Engineer: The target is bacterial single-stranded DNA-binding protein: MNKAILMGRLTKEPELRYTSTNNTPVCSFTLAVNRAFSKQGEEKQADFIPVVAWSKLAEFCGKYFQKGRQVAIVGRIQTRTWDDNEGKRHYVTEVIAEEAHFADSKKSDETSAKPTFGGGSSGEDGFYPIGDDDELPF
The starting minibinder is: SSSEESDAEFERKAEATARYLGEKFDLREQIDAAEEDGSPEAQAEIPELFKRLVELQEEWRAIIS

Computed backbone of the complex, before any changes:
């Protein structure tokens, strides 16, 4: 089981791009995730977590997420390694989003669920199932 | 005050992380293109591109640490 669960605020606007090789949507954004406690409350309070979403989820995040928005991400941790010319091993760790939710609970508990982009009909609230009719990246 | 200093630190780290993600995407695109090309010249570029990706990550980690 590999799951990462994050709640935090976007630090900047998400960046939606498309790969040149396969024209696959990719959305990148950063969450500032507050630590459970901090001294003085001003320094080192948040971890900056880069998050990547693919395919339909990427388009959802690129369309609906915005700087300052509190969101929740369920995803997985992916580690990649490279050996350089000298045989030294390097590591890159990423969070790959699998679910994305708005988490503005104090403001949205009664009025605005942001649109959930589901089964492709506009004008109706839908669910956003990952992997239902869509291929996951990998 | 410390609140204002904390906001500046936050924005600095946020900007660094956004730049990291953008440049990382560009490097990944270059690696993917070289792998798809498959020529000996393109294949020879791939180790350098990975080295740049690792350097980028290390620079970013130093900024946000």

Analyst: All structures and outcomes here are computed predictions, plausible but unverified.

Engineer: The first round is Phe25→Leu, in the binder's first helix, where the ring rests against target Arg17 and Val26. Does the variant retain less predicted affinity than the starting design?

Analyst: Yes, it retains less. Leucine touches target Val26 and Val52 but loses Arg17, whose flat, charged end probably suits an aromatic ring better. The starting design remains the incumbent.

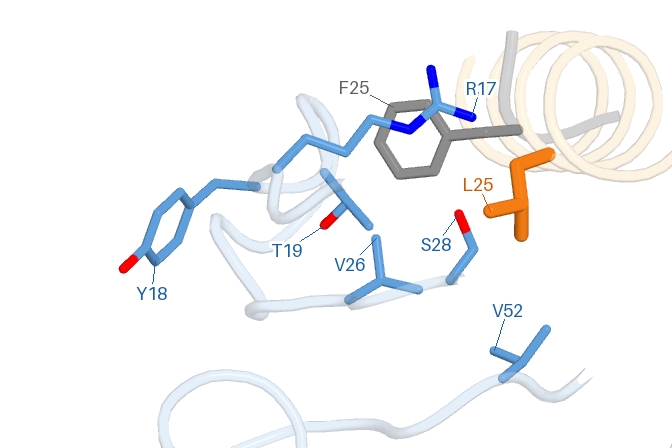
Phe25→Leu near target Arg17, Val26 and Val52, with the old side chain gray, the new orange and target residues blue. Each close-up shows one of several predicted models, with close polar atoms joined by dashes; the description keeps to bonds found in a majority of the models.

Engineer: Next, Phe25→Trp at that same site comes with Ser6→Met, where serine makes no lasting contact. These would impair predicted recognition. True?

Analyst: True, severely. The binder has no reliable placement. Tryptophan may be too bulky, though the methionine could share the blame.

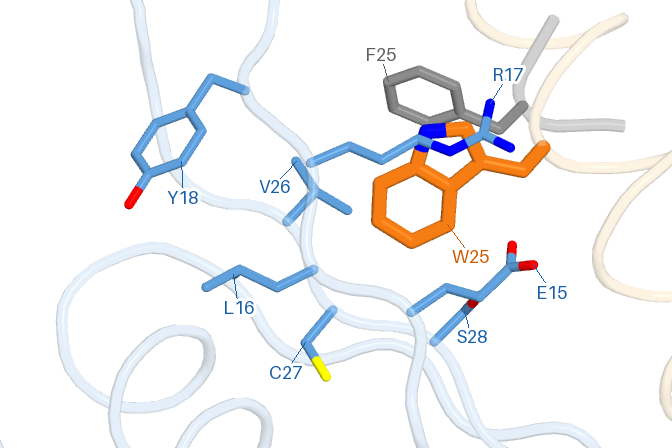
Phe25→Trp near target Arg17 and Val26.

Engineer: Binder Leu21 lies against target Ser28, Phe29 and Pro50, while Ile46, in the second helix, has no steady partner. With Leu21→Gln and Ile46→Val, would the modelled grip loosen?

Analyst: No, it would tighten, and both mutations enter the incumbent. Gln21 hydrogen-bonds to target Thr30 and the backbone of Phe29 and Val51, while Val46 stays uninvolved. The amide plausibly satisfies polar strand atoms that leucine could only cover, although neither mutation appears alone.

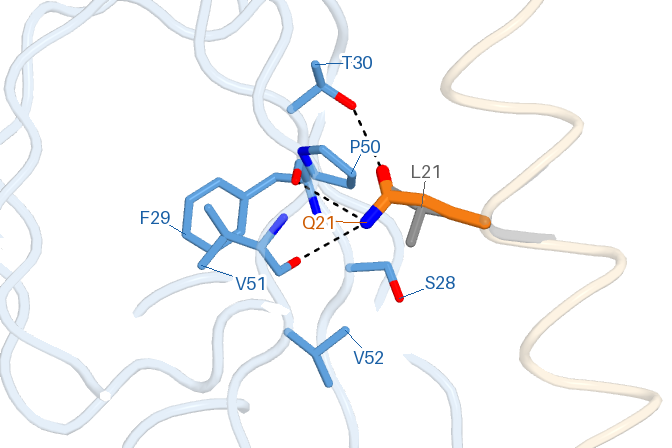
Leu21→Gln among target Ser28, Phe29, Thr30, Pro50 and Val51.

Engineer: Binder Ala14 touches target Thr11, and binder Lys24 forms a salt bridge with target Glu94. Do Ala14→Met and Lys24→Tyr improve predicted binding?

Analyst: It appears not; binding worsens sharply, with no dependable pose. Crowding at position 14, the lost charge pair, or both could be responsible.

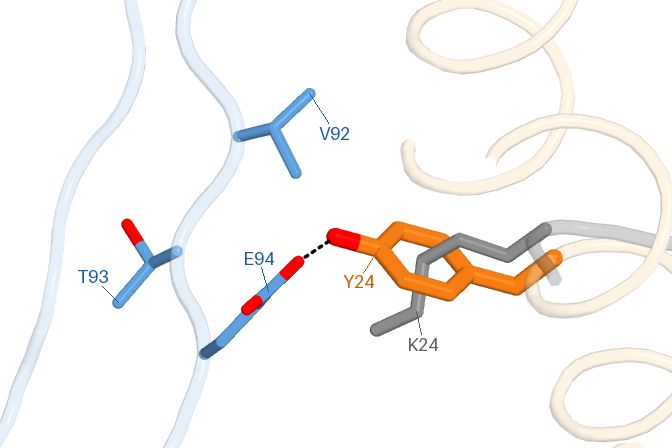
Lys24→Tyr beside target Glu94.

Engineer: Binder Thr17 nestles against target Thr30 and Pro50. Up, down or flat: how does Thr17→Gln affect predicted binding?

Analyst: Down, a long way. The model cannot place the binder with confidence, which suggests too little room for a long side chain against these strands.

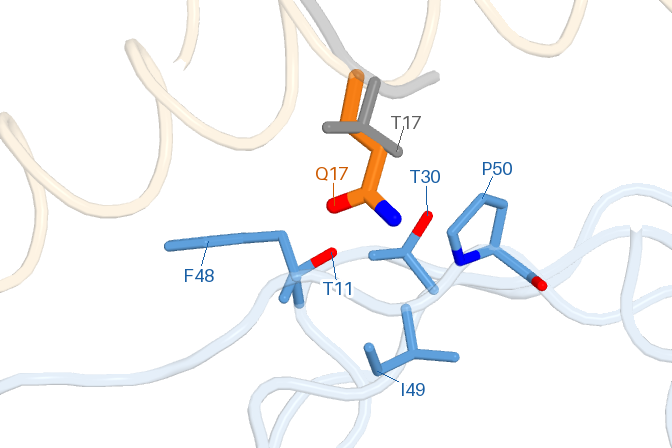
Thr17→Gln, laid onto the earlier pose, near target Thr30 and Pro50.

Engineer: Binder Glu11 pairs with target Lys67, and binder Pro47 grazes target Trp82. Do Glu11→Asp and Pro47→Ala leave less predicted affinity?

Analyst: No, about the same, so the incumbent stands. The shorter Asp11 loses the salt bridge, which seems dispensable, and Ala47 still only grazes Trp82.

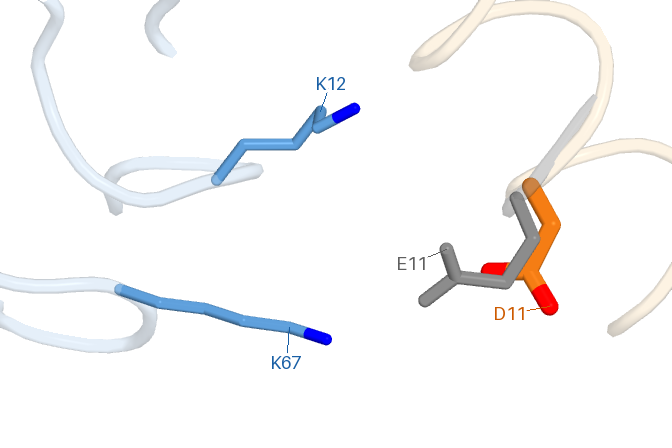
Glu11→Asp near target Lys12 and Lys67.

Engineer: Glu4, near the binder's amino terminus, has no stable target contact. Glu4→Pro would impair predicted recognition. True?

Analyst: Not true; recognition stays steady. Proline makes no contact either, and a helix's first turn generally tolerates it.

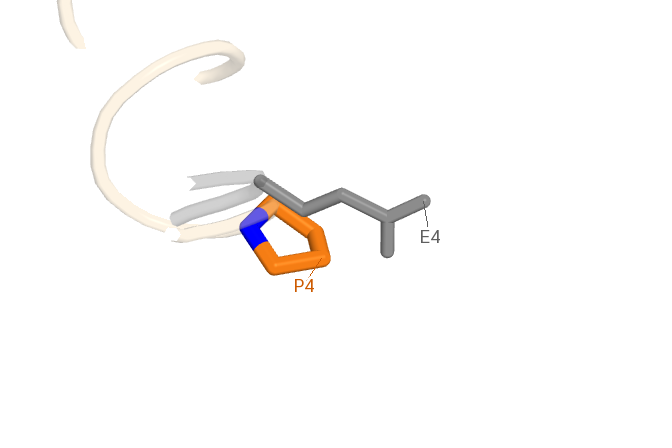
Glu4→Pro, with no target residue close enough to draw.

Engineer: Binder Asp26 pairs with target Arg17. Binder Arg28 pairs with target Glu94 but sits near the like charge of target Arg80. With Asp26→Gly and Arg28→Lys, would the modelled grip loosen?

Analyst: No, it stays about the same, and neither is kept. Lys28 holds Glu94 without the close approach to Arg80, while Gly26 gives up Arg17. The effects may cancel, or both may be small.

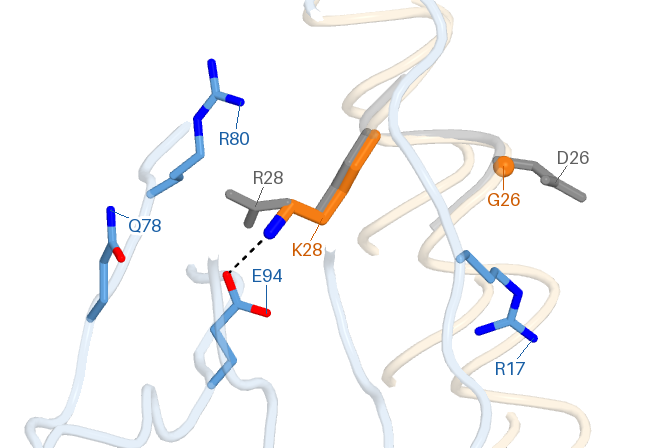
Asp26→Gly and Arg28→Lys near target Arg17, Arg80 and Glu94.

Engineer: Binder Glu29 touches Thr19 and hydrogen-bonds to Ser20, at the start of a target loop. Does Glu29→Asp improve predicted binding?

Analyst: It appears so, and it joins the incumbent. Aspartate keeps the bonds to Ser20, including its backbone, and now packs there instead of on Thr19. The shorter side chain may seat the helix better: binder Tyr20 gains target Pro50 and binder Glu36 gains target Thr21, although binder Gln57 slips off target Val92.

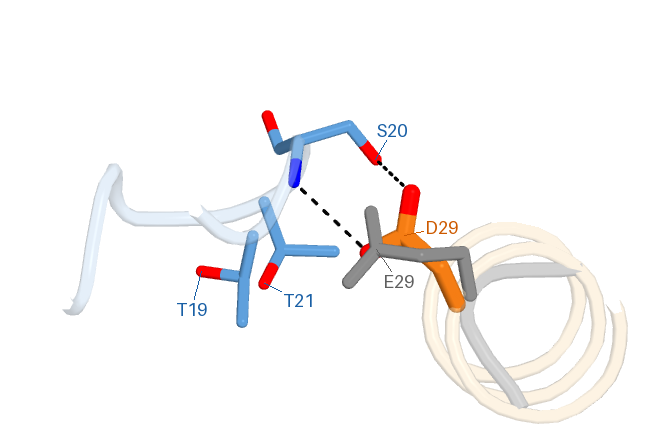
Glu29→Asp beside target Thr19, Ser20 and Thr21.

Engineer: Binder Arg28 still sits between target Glu94 and Arg80. Up, down or flat for predicted binding with Arg28→Asn?

Analyst: Up, so it is carried forward. Asparagine gives up the salt bridge but hydrogen-bonds to Arg80. Since the earlier lysine variant brought no gain, the benefit probably comes from a neutral side chain that can actually partner that arginine.

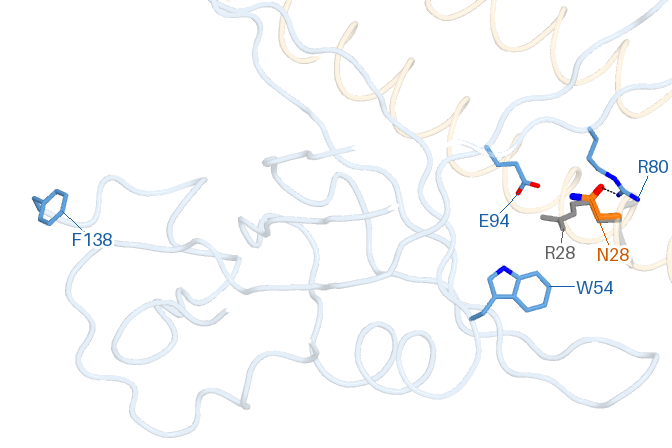
Arg28→Asn near target Arg80 and Glu94.

Engineer: Binder Glu36, late in the first helix, leans on target Thr21. Does Glu36→Asp retain less predicted affinity?

Analyst: No, much the same. Aspartate hardly reaches Thr21, suggesting that this peripheral contact contributes little. Glutamate stays.

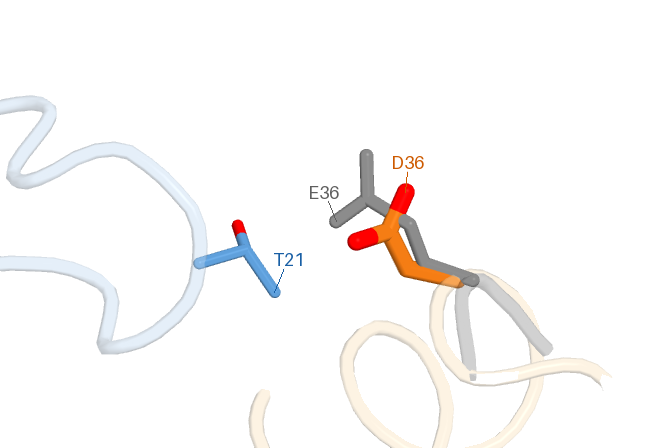
Glu36→Asp beside target Thr21.

Engineer: Binder Glu5 has no regular target partner. Glu5→Met would impair predicted recognition. True?

Analyst: Not true; recognition holds level. Methionine reaches target Phe48, but a contact from the helix's probably flexible tip may be worth little. It is not adopted.

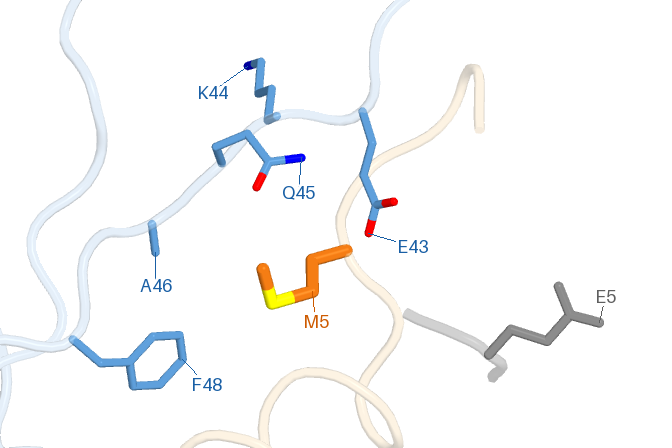
Glu5→Met near target Phe48, with the old binder laid onto the new pose.

Engineer: Binder Lys13 lies along target Phe48. With Lys13→Trp, would the modelled grip loosen?

Analyst: Yes, greatly. The binder adopts a different pose, with Trp13 against target Val52, Trp54 and Arg80. The large ring may fit poorly at the original site and favor a patch that disrupts the rest of the interface.

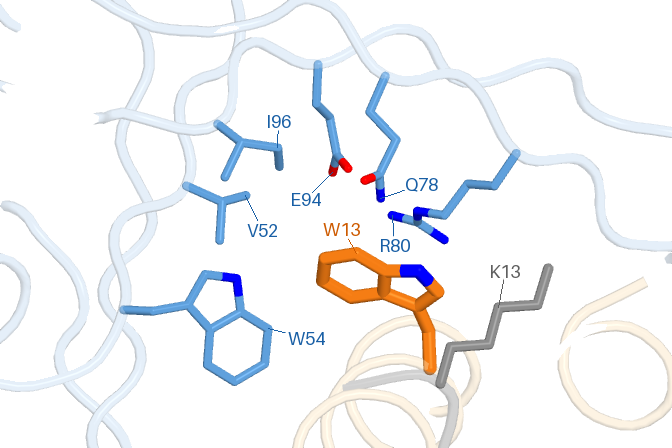
Lys13→Trp near target Val52, Trp54 and Arg80, with the old binder laid onto the new pose.

Engineer: Binder Thr17 still meets target Thr30 and Pro50, and binder Ala33 just brushes target Ser20 and Thr21. Do Thr17→Ser and Ala33→Arg improve predicted binding?

Analyst: It appears so, and both join the incumbent. Ser17 touches only Thr30, and Arg33 hydrogen-bonds to Ser20. Binder Lys24 regains its salt bridge with target Glu94, while binder Gln21 loses its bond to Thr30. A small residue at 17 fits the glutamine result, and a long one at 33 can reach the loop, but the credit cannot be divided.

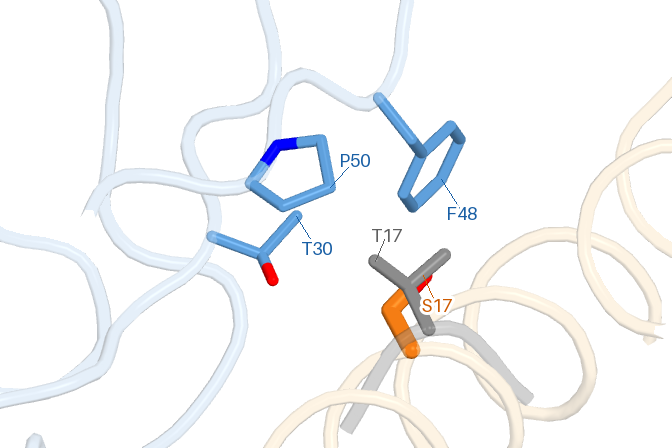
Thr17→Ser near target Thr30 and Pro50.

Engineer: Binder Asp26 forms a salt bridge with target Arg17. Up, down or flat for predicted binding with Asp26→Glu?

Analyst: Flat, so aspartate stays. Glutamate loses the bridge, as glycine did, again suggesting that this pairing is optional.

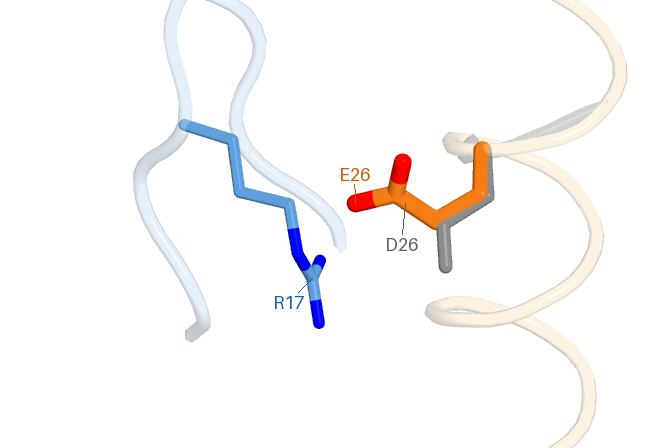
Asp26→Glu near target Arg17.

Engineer: Binder Glu15 pairs with target Lys12, and binder Arg33 bonds to target Ser20. Do Glu15→Asp and Arg33→Lys leave less predicted affinity?

Analyst: No, about the same, and neither is kept. Asp15 preserves the salt bridge, while Lys33 touches Ser20 without a hydrogen bond, so that bond seems inessential.

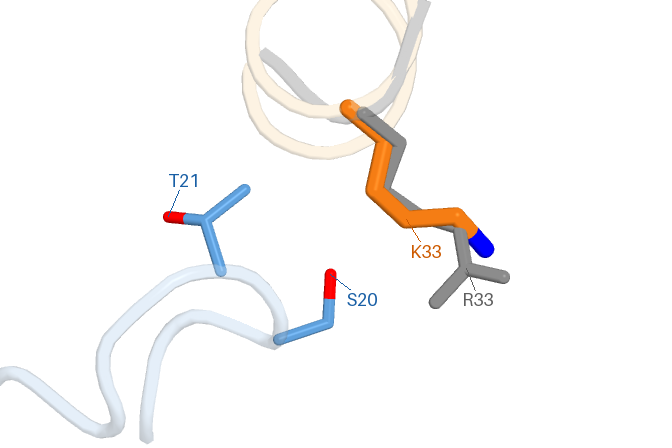
Arg33→Lys beside target Ser20 and Thr21.

Engineer: Lys51, in the binder's second helix, rests on target Trp82. Lys51→Met would impair predicted recognition. True?

Analyst: Not true; recognition is essentially unchanged. Methionine keeps Trp82 and adds target His90, without displacing the incumbent. Lysine's hydrocarbon stem may already cover the ring adequately.

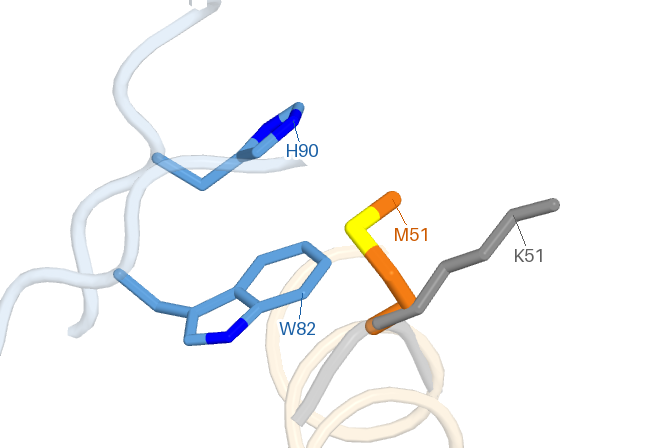
Lys51→Met against target Trp82 and His90.

Engineer: Binder Glu36 remains against target Thr21. With Glu36→Tyr, would the modelled grip loosen?

Analyst: No, it stays about the same, and so does the incumbent. Tyrosine also touches Thr21. Along with the aspartate result, that suggests a site indifferent to size and charge.

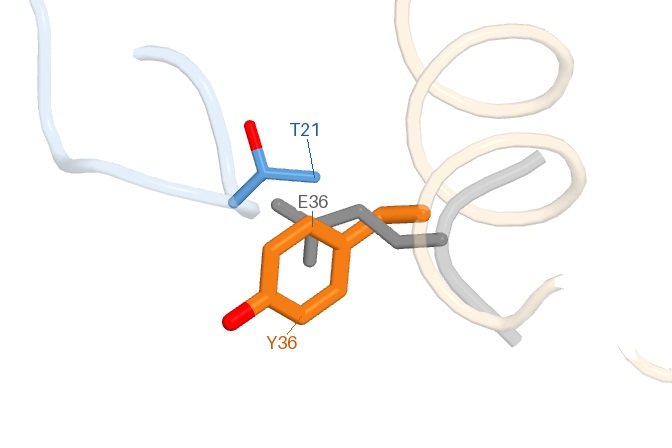
Glu36→Tyr beside target Thr21.

Engineer: Binder Phe25 sits against target Arg17 and Val26, and binder Val54 against target His90. Do Phe25→Tyr and Val54→Arg improve predicted binding?

Analyst: It appears not; binding worsens greatly, and no trustworthy pose emerges. The added hydroxyl may not fit, or arginine may spoil a compact nonpolar contact. The pairing leaves the cause open.

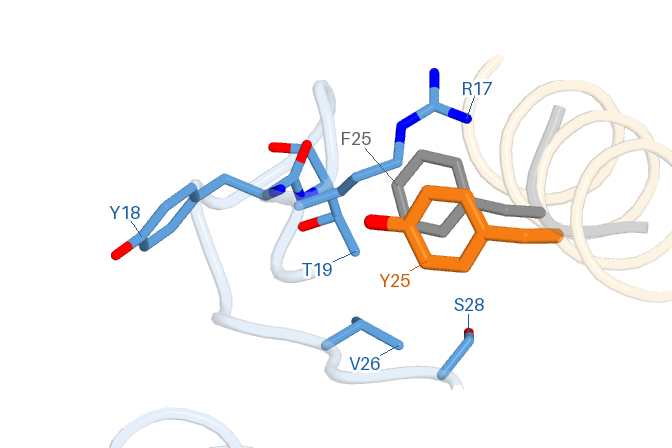
Phe25→Tyr, laid onto the earlier pose, near target Arg17 and Val26.

Engineer: Which design is best overall?

Analyst: The incumbent from round fourteen, predicted to bind far better than the start, with a confidently modelled interface. It carries Thr17→Ser, Leu21→Gln, Arg28→Asn, Glu29→Asp, Ala33→Arg and Ile46→Val.
Its sequence is: SSSEESDAEFERKAEASARYQGEKFDLNDQIDRAEEDGSPEAQAEVPELFKRLVELQEEWRAIIS

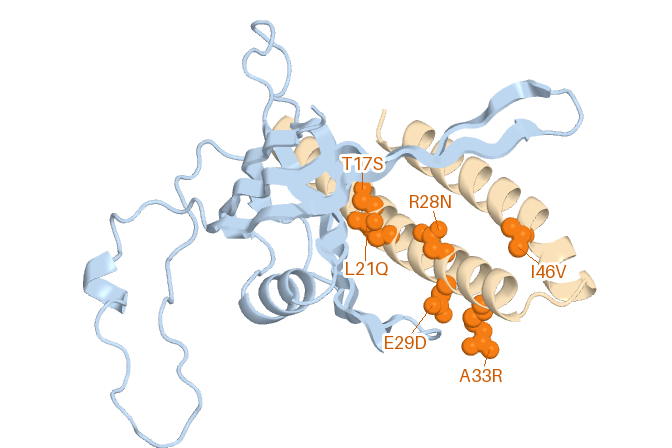
The final complex, target pale blue and binder pale orange, with side chains that differ from the start as orange spheres.

Engineer: What does this target want from a binder?

Analyst: The predictions favor a helix lying closely along the target's strands, with well-matched polar groups. On the binder, that means a small residue at 17, glutamine at 21 for the strand backbone, neutral asparagine at 28 facing target Arg80, and short aspartate at 29 for target Ser20. Phe25 is worth keeping against target Arg17 and Val26, since every variant replacing it fares worse.

The model also places binder Phe10 and Lys13 on target Phe48, and binder Lys24 at target Glu94. From the second helix, Phe50, Val54 and Trp60 cover target Trp82, His90 and Pro50 respectively, while Gln57 bonds to the backbone, though these roles are not tested individually.

The predictions argue against bulk at binder positions 13 and 17, and more tentatively against enlarging 14, 25 or 54 or removing the charge at 24. Salt bridges from 11 and 26, and extra contacts at 5, 36 and 51, are expected to matter little.